Shaping a nanobody against a Trm112p-like protein

The surface this nanobody covers on its target, a Trm112p-like protein from Eutetramitia, is built from helices, a little strand and several loops. It mixes hydrophobic side chains with charged ones.

Target sequence: MRLLVHNMMCCLKCESFPLKIEATEVENEEQDENKEFILNVLQRIDYDALKSAASNLSIEGLPESLPENVGENEAAMKSLHKLLLELQVRNGELVCTNPSCGRRYPIKDRIPNMVLRDDEVSELKK

Starting nanobody: QVQLVESGGGLVQAGGSLRLSCAASGFTISDGHIYWYRQAPGKEREWVAAIWSKFGLPEYADSVKGRFTISRDNAKNTVYLQMNSLKPEDTAVYYCYVDTRRQYWGQGTQVTVSA

Co-folded model of the target and the binder:
Amino acid sequence: MRLLVHNMMCCLKCESFPLKIEATEVENEEQDENKEFILNVLQRIDYDALKSAASNLSIEGLPESLPENVGENEAAMKSLHKLLLELQVRNGELVCTNPSCGRRYPIKDRIPNMVLRDDEVSELKK
Amino acid sequence: QVQLVESGGGLVQAGGSLRLSCAASGFTISDGHIYWYRQAPGKEREWVAAIWSKFGLPEYADSVKGRFTISRDNAKNTVYLQMNSLKPEDTAVYYCYVDTRRQYWGQGTQVTVSA
């Protein structure tokens, strides 16, 4: 699972966002540098959710907030490149942080299971 | 009402190519995650490819990486799966799936790869 995917996902049962990442296996897939892509993506994501994901994965180097000139901060751009383009959560779980829900979604072979069970689909029909 | 319609399945020889289409209605594909899944007889449904229409970033299962290409046409509200270098083990029903706030599945399209 890429963290860009995580940034767009909410709990399918209660819509809580972001989901907590409980990773058991993390990989890095090398990607060419793409500063323009990163800067474009940063305008379209929830940065607080990205910081939450980085915290779940014990990854440091993200600024507390995104200044307009973040592209000039070489260390921040290197951390963002790793987090946005190279990092893969191969196995683990996504966990709803809503105390009344607590639903878990397995991550298997880089893919979160976002398919509802039949009983959960029935609940949504109401 | 969201509807997904797959097409382009058929019989093809090993090493051949096929292009699947998933036409969406009642949903704008630029707003969500679009997936291709497949299910072979007697097996569990497995993920094949995904595209985030917001960023256009594709992802692939290891078994198809380098052979399959997911793409989109936002003007036609359609997602494609280009399948090259097909193998008999790629034989399955292929499903388009949309993850919004509800799960929506297409009816599936049969792909059969002969040796």

Every structure and outcome here is computed, and none has been checked by experiment. Residues are numbered sequentially along each chain, not by an antibody scheme. All mutations are in the binder, and each mutant is made from and compared with the current lead, which at first is the starting nanobody.

How does E59M alter the interaction with the target? The predicted interaction is diminished, and the starting design stays in front. E59, in CDR2, lies against the target's R2 and forms a salt bridge with it. Methionine has similar reach but no charge, and the mutant has no dependable modelled pose. The lost charge pairing is a likely cause.

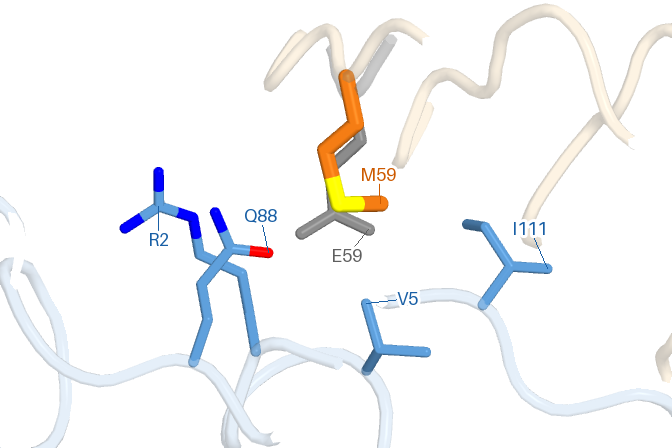
E59M near target R2, V5, Q88 and I111, with the old side chain gray, the new one orange and target residues blue. Here and below, any dashes link polar atoms that lie close in one sampled model; the description keeps to bonds found in a majority of the models.

What is the call on S53G: keep, cut or indifferent? Keep; predicted binding improves, and this mutant becomes the current lead. Neither serine nor glycine at this CDR2 position makes lasting contact with the target. Nearby, however, the binder's H33 gains a hydrogen bond to the backbone of target M8, and its W52 now meets target M9 and I111. Glycine's backbone freedom may let the loop settle more closely.

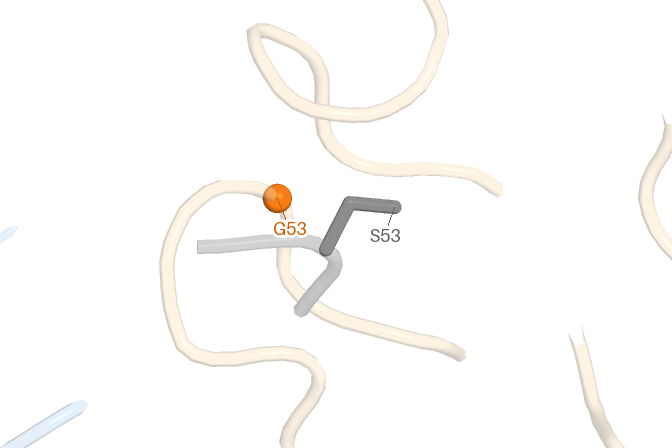
S53G, with no target residue close enough to be drawn.

Does F55D raise, lower or preserve binding? It lowers predicted binding sharply. F55, in CDR2, nestles among target L4, M8, V41, R44 and I45, a largely hydrophobic patch. With aspartate, no reliable pose emerges. A small, charged group probably cannot replace the ring's broad nonpolar surface, even with an arginine close by.

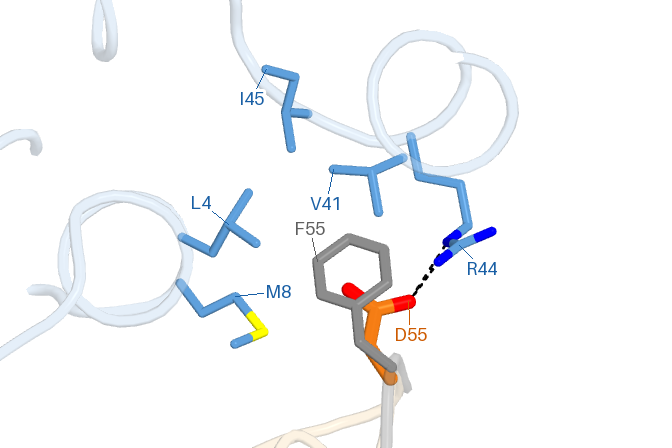
F55D among target L4, M8, V41, R44 and I45.

Is the binder weaker or stronger with E59H? Much weaker, by prediction. The current lead's glutamate pairs with target R2, whereas the histidine mutant cannot be placed with confidence. Histidine is polar but mostly neutral, so this result and E59M together suggest that the position needs a negative charge.

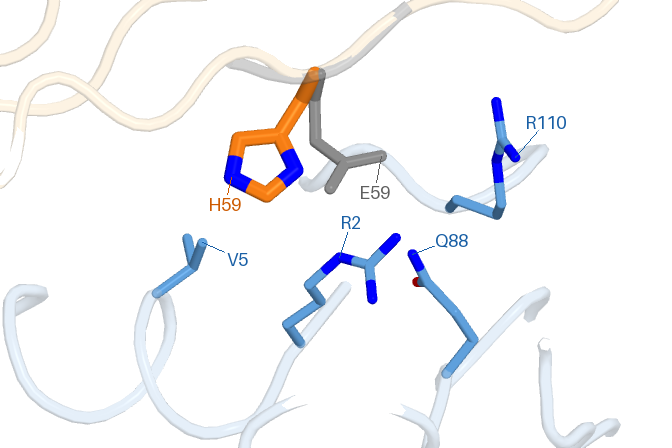
E59H laid onto the earlier design's pose, near target R2, V5, Q88 and R110.

Would the H33T mutant lose grip on the target? Yes, its grip is expected to loosen. H33, in CDR1, rests against target M8 and hydrogen-bonds to its backbone. Threonine keeps neither contact, presumably because it is too short. The binder's W52 also lets go of target M9 and I111, and a new contact between binder K54 and target R44 does not make up the difference.

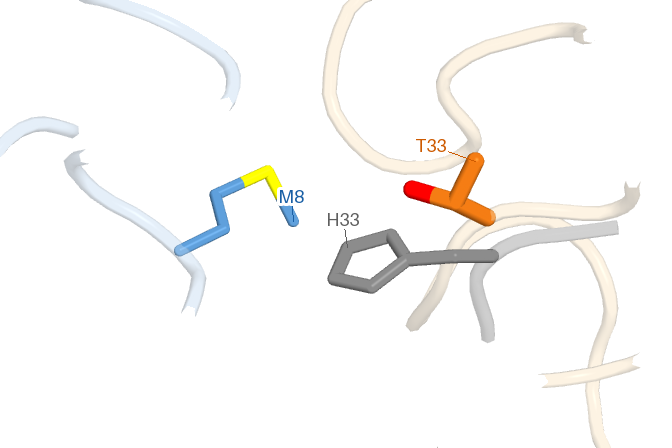
H33T beside target M8.

If the current lead acquires Y35M and Y97H together, which way does binding move? Downward, the prediction says. Y35, in CDR1, leans on target I111, a contact that methionine fails to hold. Y97, in CDR3, hydrogen-bonds to the backbone of target M114 and lies against V115, while histidine only grazes V115. The binder's W52 loses I111 too. Thinner coverage of these hydrophobic residues may explain the drop, but neither mutation can be blamed alone.

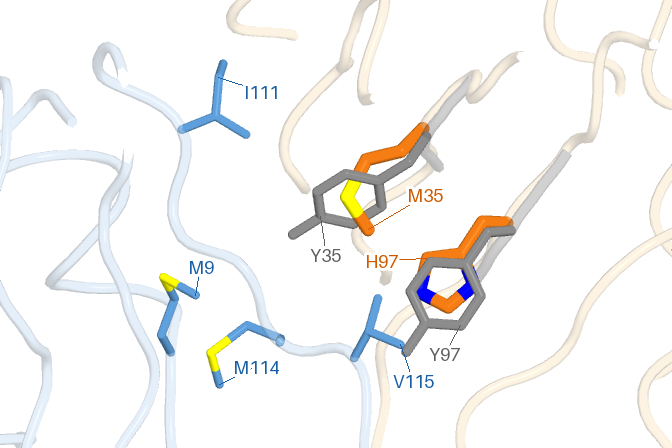
Y35M and Y97H near target M9, I111, M114 and V115.

How does Y97M alter the interaction? It leaves the predicted interaction essentially unaltered, and the current lead stands. Methionine gives up tyrosine's hydrogen bond to the target M114 backbone and just brushes V115. Binder D99 also leaves M114, and binder R101 loses its salt bridge to target E15. The contacts do not explain why these losses cost so little.

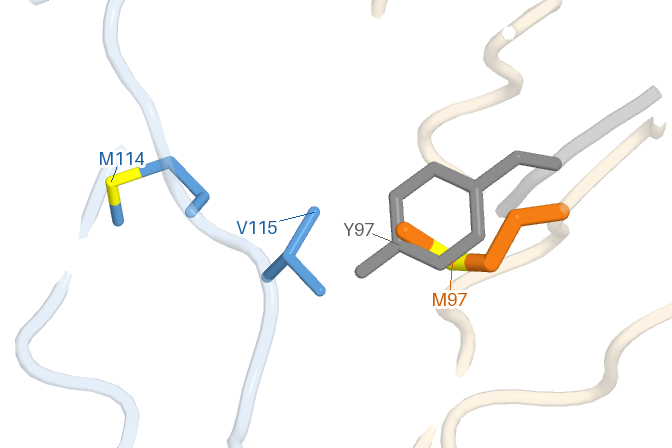
Y97M beside target M114 and V115.

Is F55E one to keep, cut or shrug at? Cut; predicted binding worsens greatly. The ring's contacts with target L4, M8, V41, R44 and I45 give way to an uncertain pose. Glutamate reaches farther than aspartate yet also fails badly, which suggests that extra length cannot make an acid suit this greasy patch.

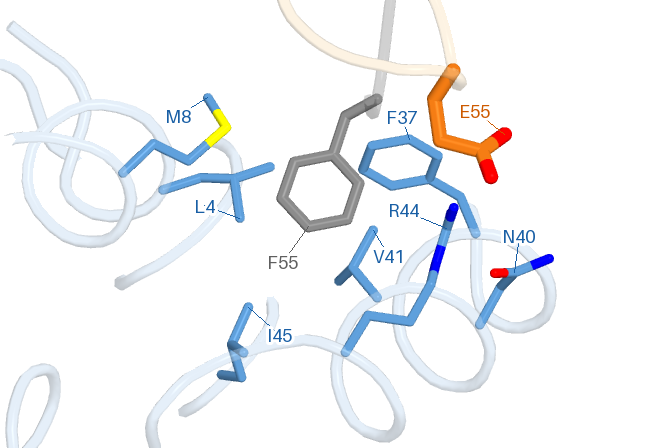
F55E laid onto the earlier design's pose, among target L4, M8, F37, V41, R44 and I45.

Do Y35S and R101E together raise, lower or preserve binding? They lower it steeply in the prediction, and no trustworthy pose remains. Serine removes the ring that meets target I111. R101, in CDR3, hydrogen-bonds to the backbone of target L12 and K13, lies along L12, E15 and L124, and forms a salt bridge with E15. Glutamate cannot donate those hydrogen bonds and may repel E15. Either mutation, or both, could be responsible.

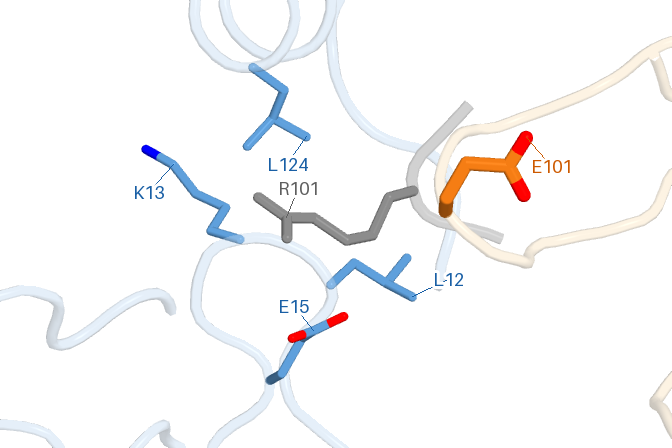
R101E laid onto the earlier design's pose, near target L12, K13, E15 and L124.

Does Y97F make the binder weaker or stronger? Neither, as modelled, so it is not carried forward. Phenylalanine keeps the contact with target V115 but lacks the hydroxyl that bonds to the M114 backbone. Elsewhere, binder E59 gains a hydrogen bond to target Q88. The binder also loses H33's hydrogen bond to M8, D99's contact with M114 and R101's salt bridge to E15. As with Y97M, the tyrosine hydroxyl appears dispensable.

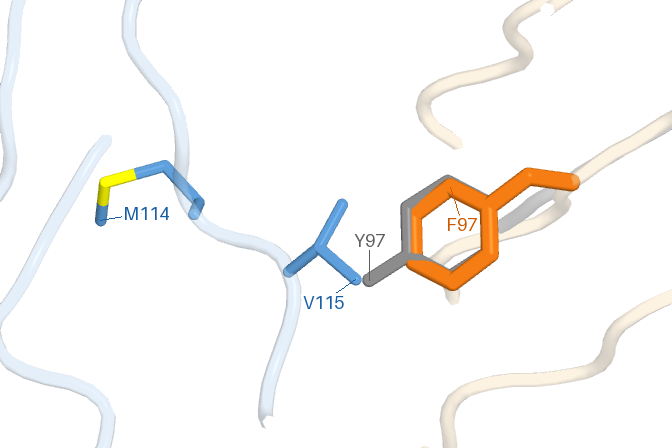
Y97F beside target M114 and V115.

Would a mutant with Y35W and R101E lose grip? Yes, its predicted grip loosens. Tryptophan trades tyrosine's contact with target I111 for a glancing touch on P112 and M114. Glutamate holds none of arginine's contacts with target L12, K13, E15 and L124, and binder D99 leaves M114. The fall is smaller than with Y35S and R101E, hinting that bulk at position 35 helps, though the cost of R101E alone remains unknown.

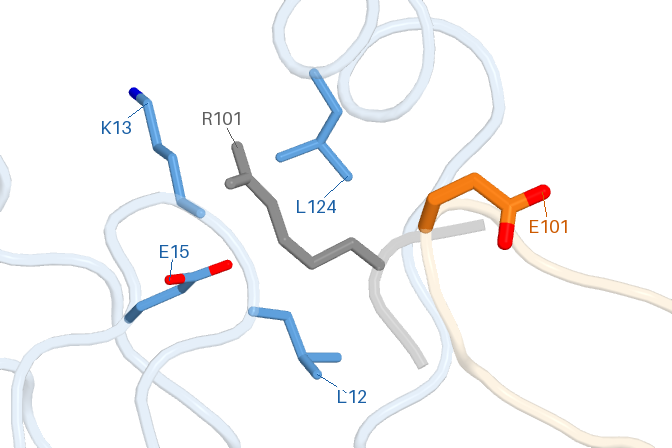
R101E near target L12, K13, E15 and L124.

Which way does binding move if the current lead takes on L57Q? Far downward, according to the prediction. L57, in CDR2, sits against target L4, one of the helical residues that binder F55 has also been touching. Glutamine is roughly as large but ends in a polar amide, and the mutant's placement becomes unreliable. This modest leucine contact seems to matter a good deal.

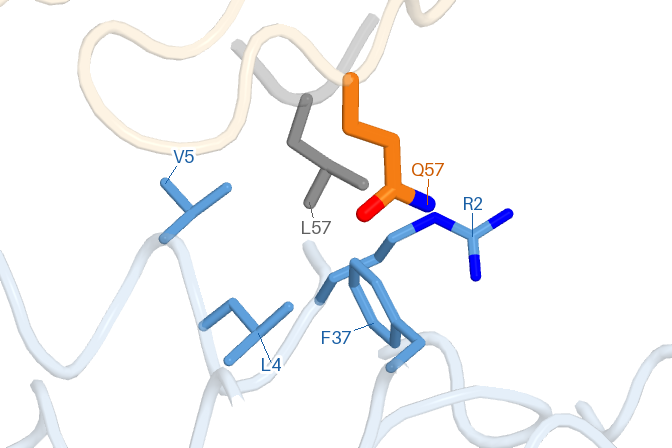
L57Q near target R2, L4, V5 and F37.

What does L57K do to the interaction? The predicted interaction is greatly diminished. Leucine's contact with target L4 again gives way to a doubtful pose. Lysine has a long hydrocarbon stem, but its charged tip is costly to bury. Since a neutral polar residue also fares badly here, the simplest reading is that the site wants a nonpolar side chain.

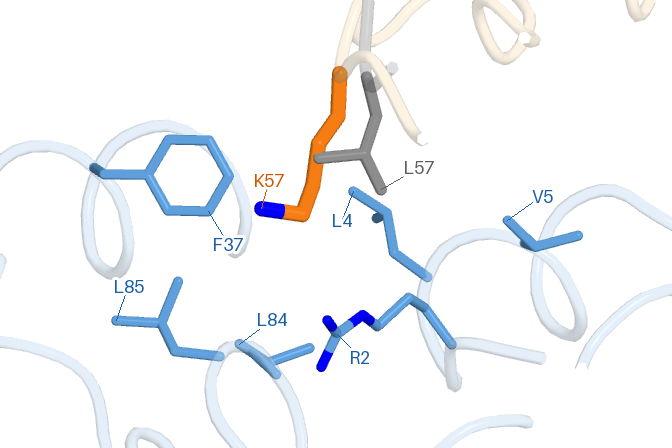
L57K near target R2, L4, V5, F37, L84 and L85.

Is E59D a keep, a cut or a matter of indifference? Indifferent; predicted binding is flat, and the current lead retains glutamate. Aspartate is shorter by one methylene but still forms the salt bridge with target R2. Set beside the methionine and histidine mutants, this suggests that charge matters more than exact length.

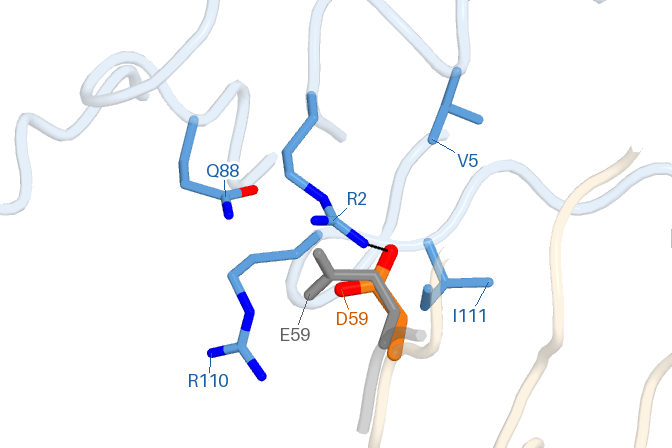
E59D near target R2, V5, Q88, R110 and I111.

Does W52F raise, lower or preserve binding? It raises predicted binding, and the mutant becomes the current lead, with G53 retained. In CDR2, tryptophan touches target V5, M8, M9 and I111. Phenylalanine keeps V5, M9 and I111 and gives up M8, while binder H33 gains contact with M9. The smaller ring may fit this hydrophobic spot more comfortably and leave room for the histidine.

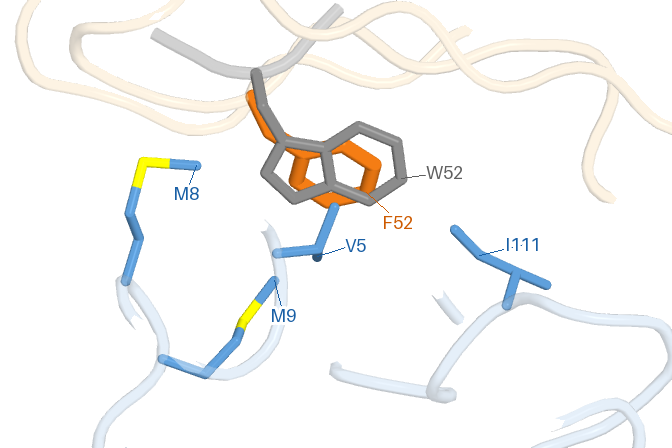
W52F among target V5, M8, M9 and I111.

Is the binder weaker or stronger with Q103F? It is predicted to be weaker. Q103, in CDR3, lies against target L116 and V121 and hydrogen-bonds to the L116 backbone. Phenylalanine keeps the nonpolar contacts but cannot make that bond, and binder R101 loses its hydrogen bonds to the backbone of target L12 and K13. Exposed backbone here seems to need polar partners, despite the hydrophobic side chains around it.

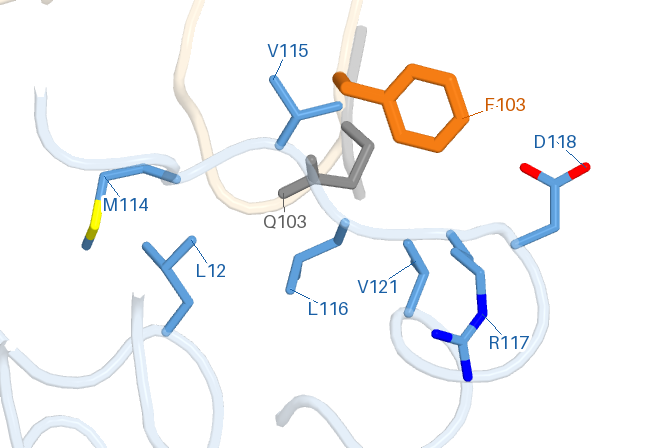
Q103F near target L12, M114, V115, L116 and V121.

Would a mutant with G32H and K54E lose grip? No, its grip is expected to tighten, and it takes over as the current lead. Position 32, in CDR1, has no persistent target contact as either glycine or histidine. In CDR2, K54 lies against target R44 and hydrogen-bonds to its backbone, whereas glutamate forms a salt bridge with R44. Binder F55 picks up target L4 and F37 while releasing I45, and binder L57 reaches L85. Replacing like charges with opposite ones is a plausible explanation, but neither mutation is tested alone.

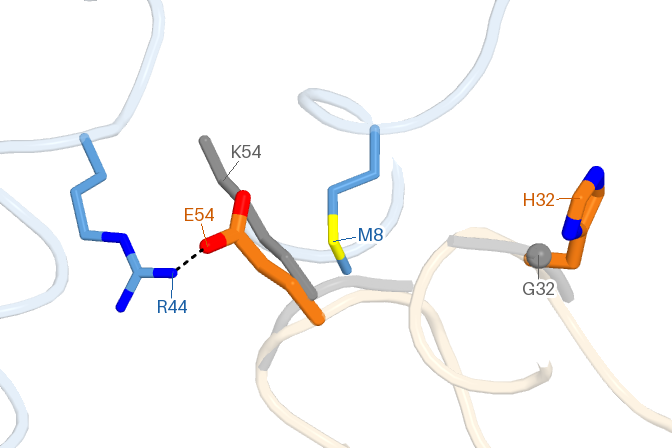
G32H and K54E, with target M8 and R44.

That mutant is the best design overall. It carries G32H, W52F, S53G and K54E, has a confidently modelled interface, and is predicted to bind far better than the starting nanobody.

Final nanobody: QVQLVESGGGLVQAGGSLRLSCAASGFTISDHHIYWYRQAPGKEREWVAAIFGEFGLPEYADSVKGRFTISRDNAKNTVYLQMNSLKPEDTAVYYCYVDTRRQYWGQGTQVTVSA

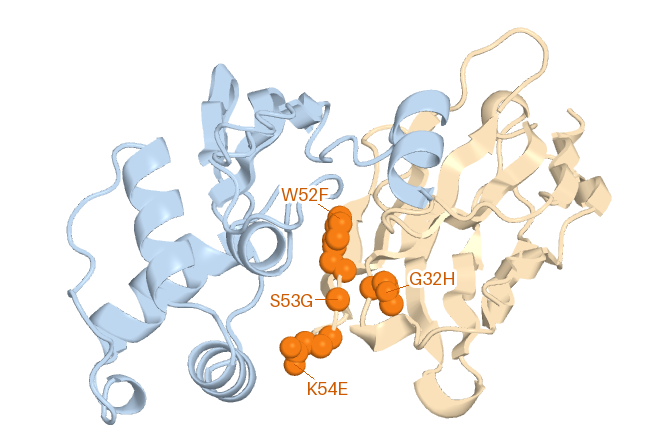
The whole final complex, with the target pale blue, the binder pale orange and side chains that differ from the start as orange spheres.

So what does this target want from a binder? The predictions favor hydrophobic side chains in CDR2: F55 against target L4, M8, F37 and V41, L57 against L4, F37 and L85, and phenylalanine in preference to tryptophan at 52, against V5, M9 and I111. They also favor glycine at 53 and histidine over threonine at 33, where it reaches the target M8 backbone.

Around this core, they favor an acid of either length at 59, facing target R2. Glutamate at 54 suits target R44, although it comes only in company with H32. In CDR3, Q103 supplies hydrogen bonds to the target backbone, while position 97 tolerates phenylalanine or methionine. Y35, on target I111, and R101, beside target L12, K13 and E15, look worth retaining, though the evidence comes only from paired mutations.

The predictions argue against acids at 55, polar or charged residues at 57, loss of the negative charge at 59, and trading the glutamine at 103 for a nonpolar ring.